# Editing a minibinder against a Lentibacter Lrp/AsnC domain protein

The target was an Lrp/AsnC ligand binding domain-containing protein from Lentibacter, possibly just one domain of it. The site combined a helical face with the neighboring loop and strand.

Target sequence: MSDCVFVQLRCKPGTTYKVAEALVMKELHSELYSTSGEWDLLLKVYVPKGEDIGKFINDQLLDVVDIERSLTTLTFKVF

Starting minibinder, 77 residues: GVRISVSAPKNIEVRPFILIFPNPEYSSDGGPDIYIILRIKDKNTGKVELASFFYNEEISEETLEILKKYGVKIKVQ

Modelled complex:
């Protein structure tokens, strides 16, 4: 069973389209949204069972240029 | 709302992603921008390419060449 997490990204100004394209190439996420405010993108990600969530996300984002910050929010299954 | 219909040959996988930017800086007419990314995978070779464009804008020659290359046909409503 995969764990579901949400990742918020802040991108260098003007680069959000390119970051989104890089993420689509990776197939990292099941859902991708653009957002307003402090963050530019919101990703819904299923992390493979047995993987370290933080490491998995970091490894996938490491080579994507123009990501300035990331925040991973864990979810917990409710009933 | 925005609807997209995609057809492609059996060996070509197309996954659409639709991004909606409520910020008018990404829209030429000041309304929400809708950006469509088609992830096109050739199942025989494993090659992946993107065909992306803004809704209601003319699709670039480069993007049309990619669609033609893979036999991908789209209808945006």
């Amino acid at each position: 069973m995969s764990d579901c997490v949400f990742v918020q990204l802040r991108c260098k100004p003007g680069t959000t389209y390119k970051v989104a394209e890089a993420l689509v190439m990776k197939e990292l996420h099941s859902e991708l949204y653009s957002t307003s405010g402090e963050w530019d993108l919101l990703l819904k990600v299923y992390v493979p069972k047995g993987e370290d969530i933080g490491k998995f996300i970091n490894d996938q984002l490491l080579d994507v240029v123009d990501i300035e910050r990331s925040l991973t929010t864990l979810t917990f299954k409710v009933f | 709302g925005v609807r997209i219909s995609v057809s492609a040959p059996k060996n070509i996988e197309v996954r659409p992603f639709i991004l909606i930017f409520p910020n008018p800086e990404y829209s030429s007419d000041g309304g929400p921008d809708i950006y469509i990314i088609l992830r096109i995978k050739d199942k025989n070779t494993g090659k992946v390419e993107l065909a992306s464009f803004f809704y209601n804008e003319e699709i670039s020659e480069e993007t049309l060449e990619i669609l033609k290359k893979y036999g991908v046909k789209i209808k945006v409503q």

Every structure and binding outcome here was computed, and none was measured.

Initially, the binder's second strand ran alongside target L32 and S34, while its third and fourth strands covered the target helix from Y17 to M25. Binder R15 and R39 formed salt bridges with target E27. A script chose the edits, making each mutant from the best design so far.

## 1. R3E

Binder R3, in the first strand, had no steady target contact. My read of the prediction for R3E was no real difference in affinity, so R3 stayed. The glutamate made no lasting contact either, which probably explains why reversing the charge mattered little.

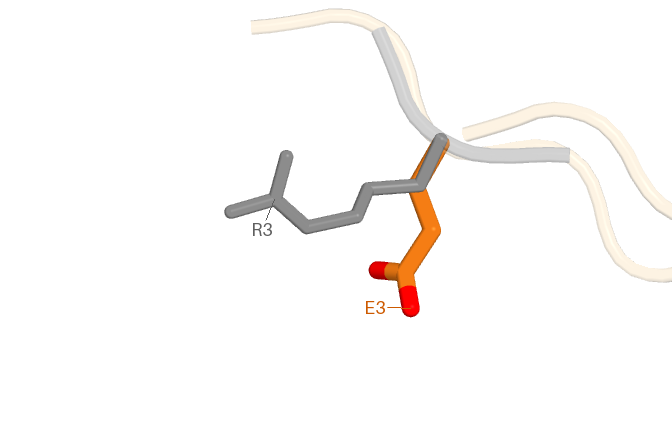
R3E, with the old side chain gray and the new one orange; target residues, blue in close-ups, are too distant to be drawn. Only one of the repeated predictions is pictured each time, with dashes for its possible hydrogen bonds; some don't hold up in repeat predictions, and the text doesn't count them.

## 2. F17M/Y26R/R39I/L50M

Binder F17 rested on target V24, Y26 grazed target T16, and L50 covered target E21 and M25. Binder R39 paired with target E27 and hydrogen-bonded to the backbone of V24 and M25. This mutant showed far poorer predicted binding and was dropped.

It could not be placed reliably on the target. Losing the arginine's polar contacts was a plausible cause, though any of the four edits could have contributed.

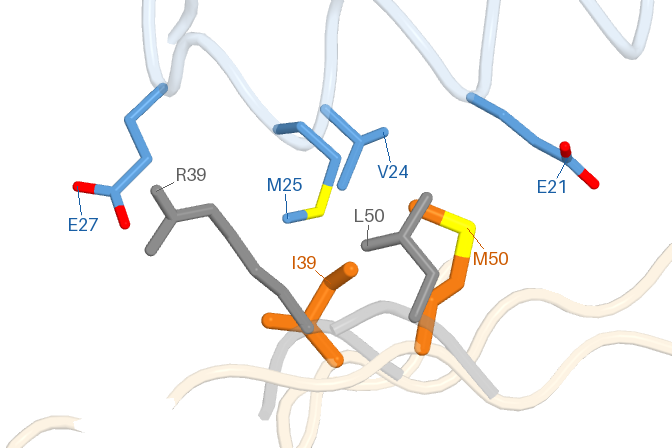
L50M and R39I near target E21, V24, M25 and E27.

## 3. L19Y/I20Q/F21S/F54M

In the binder's second strand, L19 touched target L32, I20 made a backbone hydrogen bond to target S34, and F21 lay against target T16, Y17 and S34. Binder F54 also met target Y17. The computed outcome was a large loss of binding, and the edits were discarded.

No dependable pose emerged. Serine at 21 may have removed needed hydrophobic packing, but its effect was not isolated.

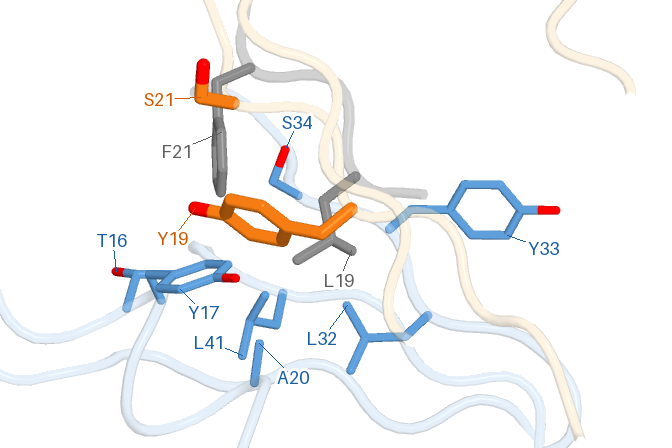
L19Y and F21S, with target residues including T16, Y17, L32 and S34.

## 4. I18M/L19H/F21A/F54Y

Binder I18 had no steady contact, whereas L19 met target L32, and F21 and F54 both touched target Y17. Relative to the best design so far, these edits made the predicted interaction much weaker and were rejected.

The binding geometry was again uncertain. Like the previous mutant, this one made position 19 more polar and 21 smaller, suggesting that this stretch relied on nonpolar bulk.

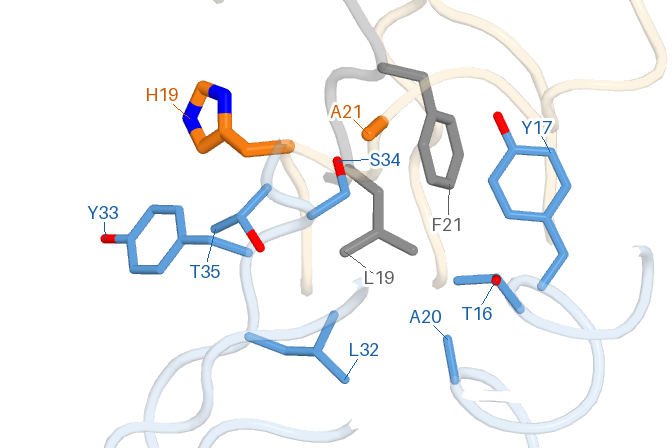
L19H and F21A, with target residues including T16, Y17, L32 and Y33.

## 5. S28K

Binder S28 sat in a loop without a regular target partner. I read the prediction for S28K as essentially unchanged affinity, and the serine remained. Lysine found no partner either, so its charge presumably had little to act on.

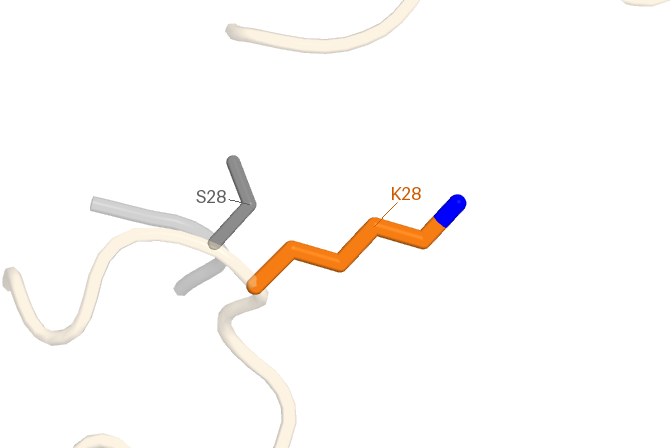
S28K, with no target residue near enough to draw.

## 6. Y26D

Binder loop residue Y26 only brushed target T16. The Y26D mutant showed about the same predicted binding and was not kept. Aspartate made no steady contact, suggesting that the ring's glancing touch had been worth little.

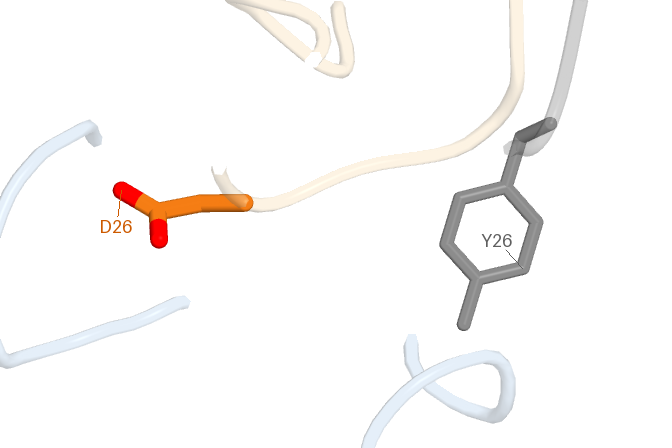
Y26D, with the old binder overlaid on the new pose and no target residue in drawing range.

## 7. F17H/I20P/E25K/L64K

Binder F17 leaned on target V24, and I20 bonded through its backbone to target S34. Binder E25, in a loop, and L64, in the helix, had no steady contacts. The outcome was a large predicted gain in binding, and all four edits were carried forward.

Binder H17 still touched target V24, but also reached L32 and hydrogen-bonded to H29. Binder P20 preserved the backbone bond; proline lacks an amide hydrogen, but its carbonyl can still accept one. Elsewhere, binder L19 gained target Y33, while F54 lost target Y17. Histidine looked the likeliest contributor, although this mutant alone could not establish that.

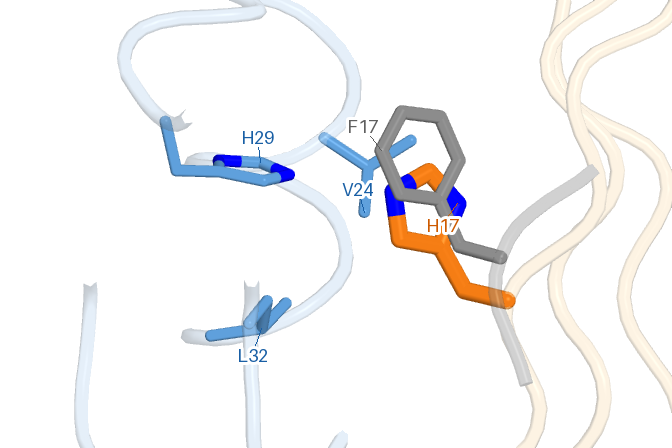
F17H beside target V24, H29 and L32.

## 8. H17F

This reversion replaced binder H17, which touched target V24, H29 and L32. It made the modelled interaction much weaker, so histidine stayed.

Phenylalanine contacted only target V24. Because the other three recent edits remained, this isolated histidine's importance. The likely reason was that its ring nitrogens can form hydrogen bonds, which a phenyl ring cannot match.

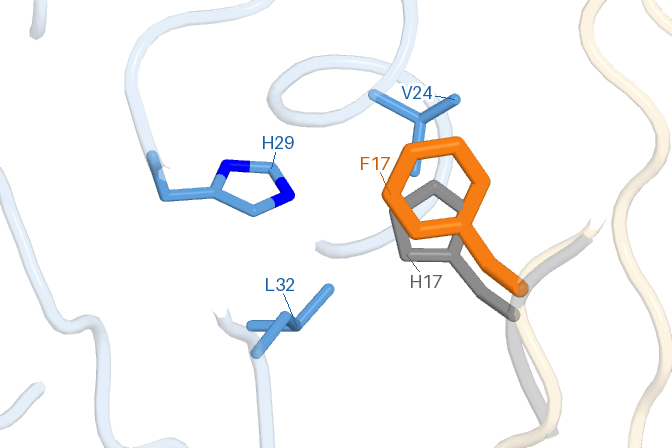
H17F beside target V24, H29 and L32.

## 9. P24S

Binder P24 lay in a loop with no persistent target contact. My read on P24S was no real change in predicted affinity, and proline was retained. Serine also made no steady contact, and the loop apparently tolerated the extra flexibility.

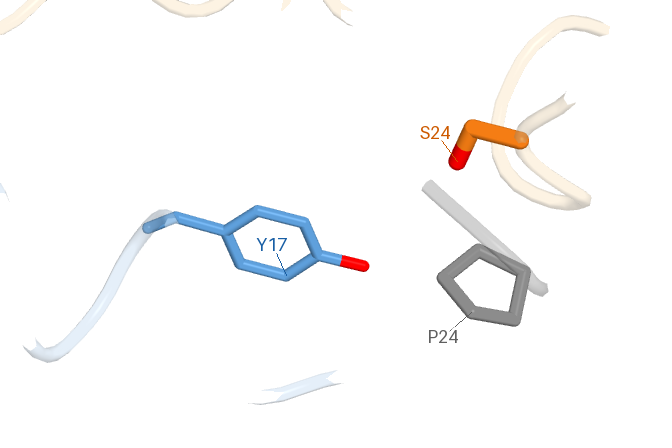
P24S near target Y17, with the old binder overlaid on the new pose.

## 10. F21L

Binder F21 sat against target T16, Y17 and S34. The F21L mutant showed better predicted binding and became the best design so far.

Leucine kept the same partners, while binder P24 and F54 now settled against target Y17. A smaller but still hydrophobic side chain may have let these neighbors close in around the tyrosine.

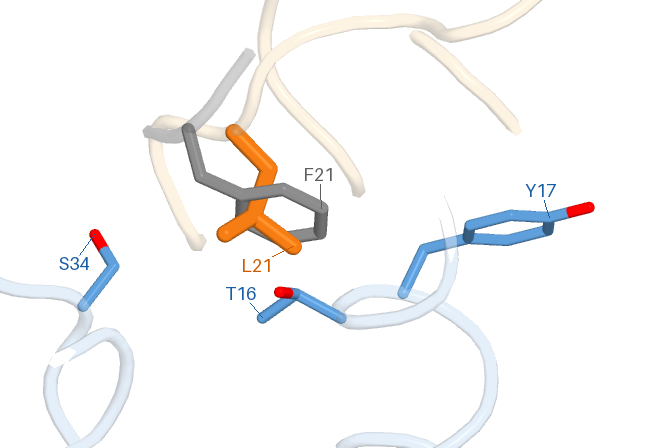
F21L among target T16, Y17 and S34.

## 11. R39I

From the third strand, binder R39 lay against target V24 and E27, formed a salt bridge with E27, and hydrogen-bonded to the V24 and M25 backbone. The computed outcome of R39I was a large loss of binding, so arginine stayed.

No reliable pose remained. Isoleucine offers neither charge nor side-chain hydrogen bonds, so it probably removed an anchor at the end of the target helix.

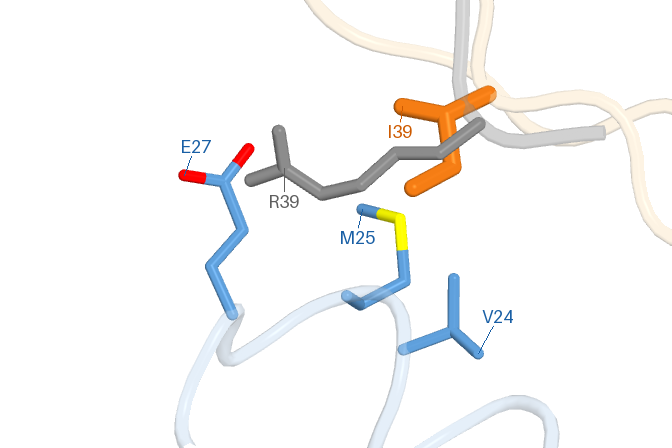
R39I near target V24, M25 and E27.

## 12. H17I

Binder H17 spanned target V24 and L32 while bonding to H29. Relative to the best design so far, H17I made the predicted interaction much weaker and was discarded.

Isoleucine retained only target V24. Binder R15 also lost a hydrogen bond to the target S30 backbone, L19 lost target L32, and P24 lost target Y17. Hydrophobic bulk alone seemed unable to keep this strand well seated.

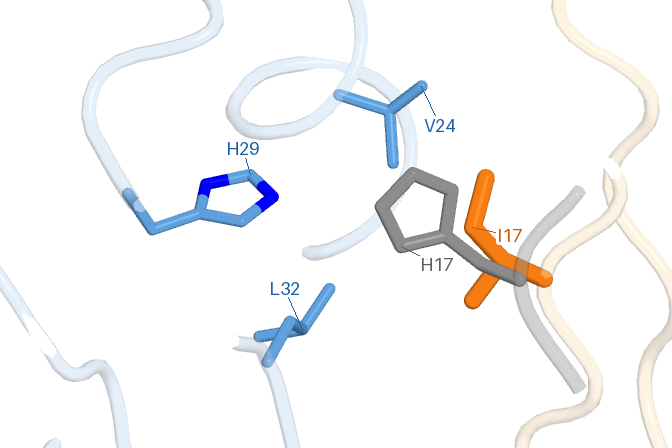
H17I beside target V24, H29 and L32.

## 13. Y35K

Binder Y35, in the third strand, rested on target Y17 and E21 and hydrogen-bonded to E21. I read the prediction for Y35K as a large loss in affinity, and it was dropped.

Lysine still touched target Y17 and formed a salt bridge with E21, while binder R15 added contacts with target E27 and the H29 backbone. Those gains apparently could not replace the ring's packing. Salt bridges often yield little once the cost of shedding water is paid.

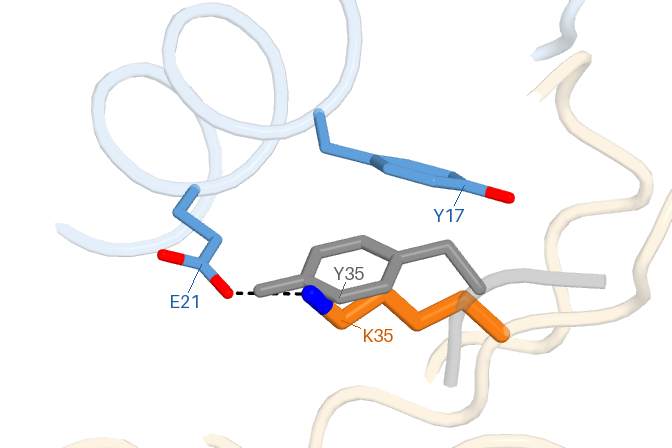
Y35K beside target Y17 and E21.

## 14. R15I/P24N/I37M/R39K

Binder R15 engaged target E27 and the S30 backbone, P24 touched target Y17, and I37 covered target A20, E21 and V24. Binder R39 held target V24, M25 and E27. The mutant showed far poorer predicted binding and was rejected.

Binder I15 and N24 had no steady contacts, while M37 kept its partners. K39 preserved the salt bridge but lost the bond to the target M25 backbone. Binder H17 lost target H29 and L32, and L19 lost target L32 while gaining S34. No single edit could be blamed.

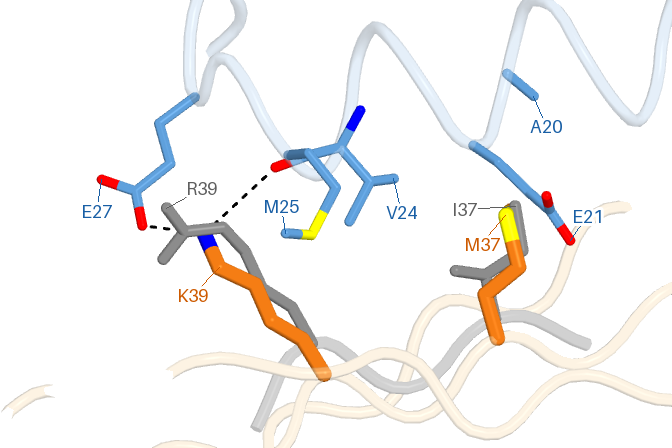
R39K and I37M near target A20, E21, V24, M25 and E27.

## 15. Y35L

Here leucine replaced binder Y35, the ring against target Y17 and E21. The outcome was a large loss of predicted binding, so the edit was not kept.

Leucine touched only target Y17. Binder L19 gained target S34, but R15 lost its bond to target S30, and H17 lost target H29 and L32. The flat ring may therefore have helped position the neighboring strand.

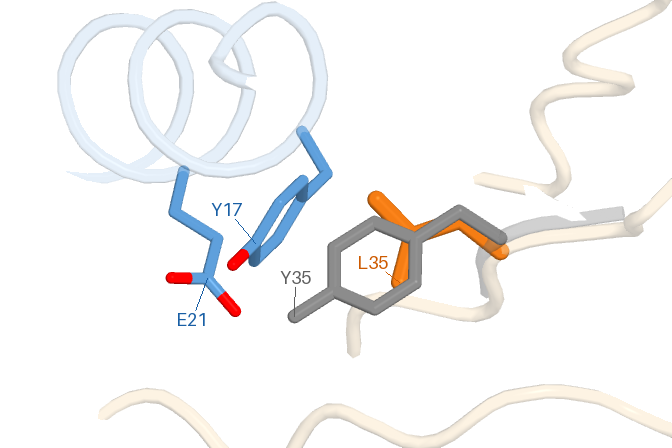
Y35L beside target Y17 and E21.

## 16. H17S

Serine replaced binder H17, the partner of target V24, H29 and L32. This made the computed interaction weaker, and histidine was retained.

Serine only skimmed target V24 and was probably too short to reach the others. Its penalty was smaller than those of phenylalanine and isoleucine, a difference the contacts did not explain.

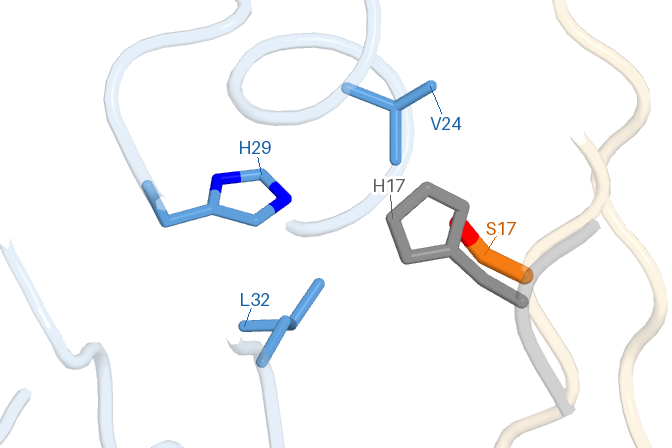
H17S beside target V24, H29 and L32.

## 17. Y35F

This edit removed the hydroxyl from binder Y35, which touched target Y17 and hydrogen-bonded to E21. My read on Y35F was a gain in predicted affinity, and it was carried forward.

Phenylalanine lay against both target residues without the hydrogen bond. Together with the lysine and leucine results, this suggested that the ring was what mattered. The hydroxyl may have cost more to desolvate than its bond returned.

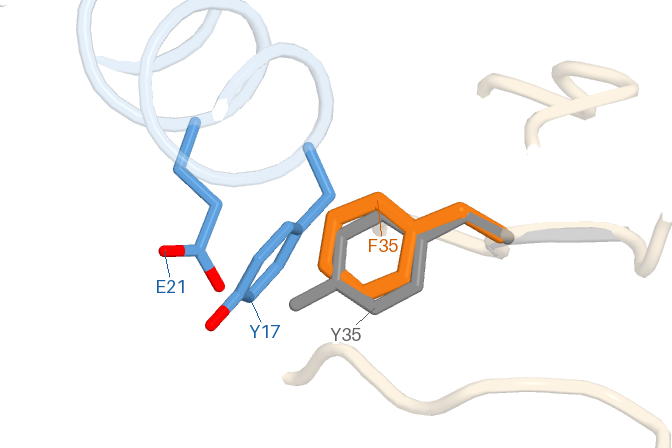
Y35F beside target Y17 and E21.

## 18. R15D/L21I/F35W/E49M

Binder R15 engaged target E27 and S30, L21 touched target T16, Y17 and S34, F35 covered target Y17 and E21, and E49 grazed target M25. The mutant showed poorer predicted binding and was dropped.

Binder D15 and M49 made no steady contacts, I21 lost target S34, and H17 lost target H29 and L32. Binder W35 kept its packing and added a hydrogen bond to the target Y17 backbone. Repulsion between D15 and target E27 was plausible, but not tested alone.

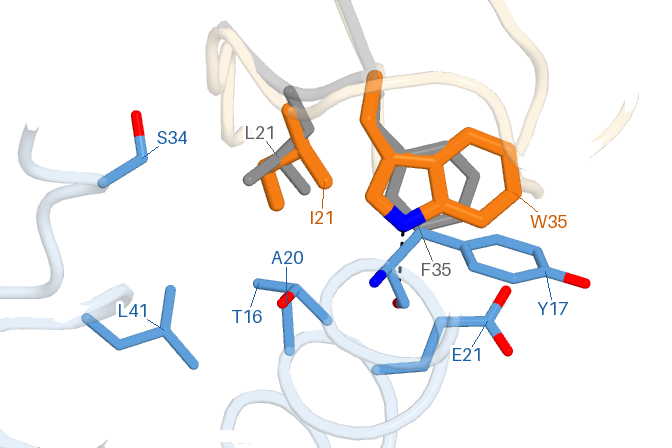
L21I and F35W, with target residues including T16, Y17, E21 and S34.

## 19. P20T/R39H/L50R/F54L

Binder P20 bonded to target S34, and R39 held target V24, M25 and E27. In the fourth strand, L50 covered target E21 and M25, and F54 met target Y17. These edits made the predicted interaction much weaker and were discarded.

The complex had no trustworthy pose. Losing R39 was a reasonable suspect given R39I, although the other edits could also have hurt.

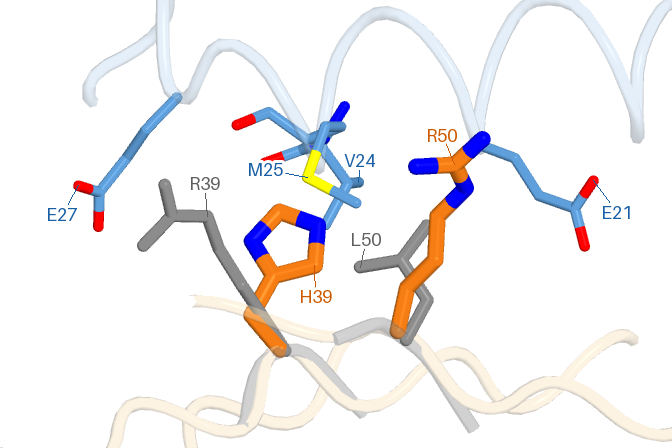
R39H and L50R overlaid on the earlier design's pose, near target E21, V24, M25 and E27.

## The final design and the target's preferences

The best design overall was mutant 17, carrying F17H/I20P/F21L/E25K/Y35F/L64K. Its predicted binding was far better than the starting design's, with a confidently modelled interface.

Final sequence: GVRISVSAPKNIEVRPHILPLPNPKYSSDGGPDIFIILRIKDKNTGKVELASFFYNEEISEETKEILKKYGVKIKVQ

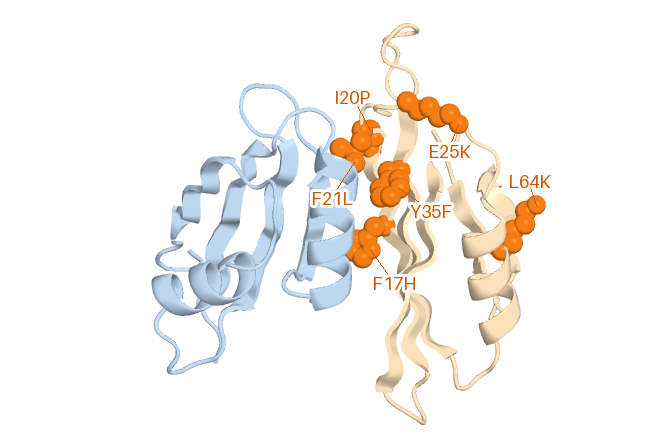
The final complex, with the target pale blue, the binder pale orange and the changed side chains as orange spheres.

The predictions favored a hydrophobic sheet face bordered by specific polar contacts. Single edits gave the clearest support to four binder positions: histidine at 17 to reach target H29 and L32, leucine over phenylalanine at 21 beside target T16 and Y17, phenylalanine at 35 against target Y17 and E21, and arginine at 39 for target E27 and the nearby backbone.

With less direct evidence, they favored keeping binder R15 near target E27, the backbone bond from position 20 to target S34, and nonpolar residues at 19, 37, 50 and 54. Edits at binder 3, 26 and 28 made little difference. The predictions argued against purely hydrophobic or very small side chains at 17, giving up the aromatic ring at 35, and replacing the arginine at 39.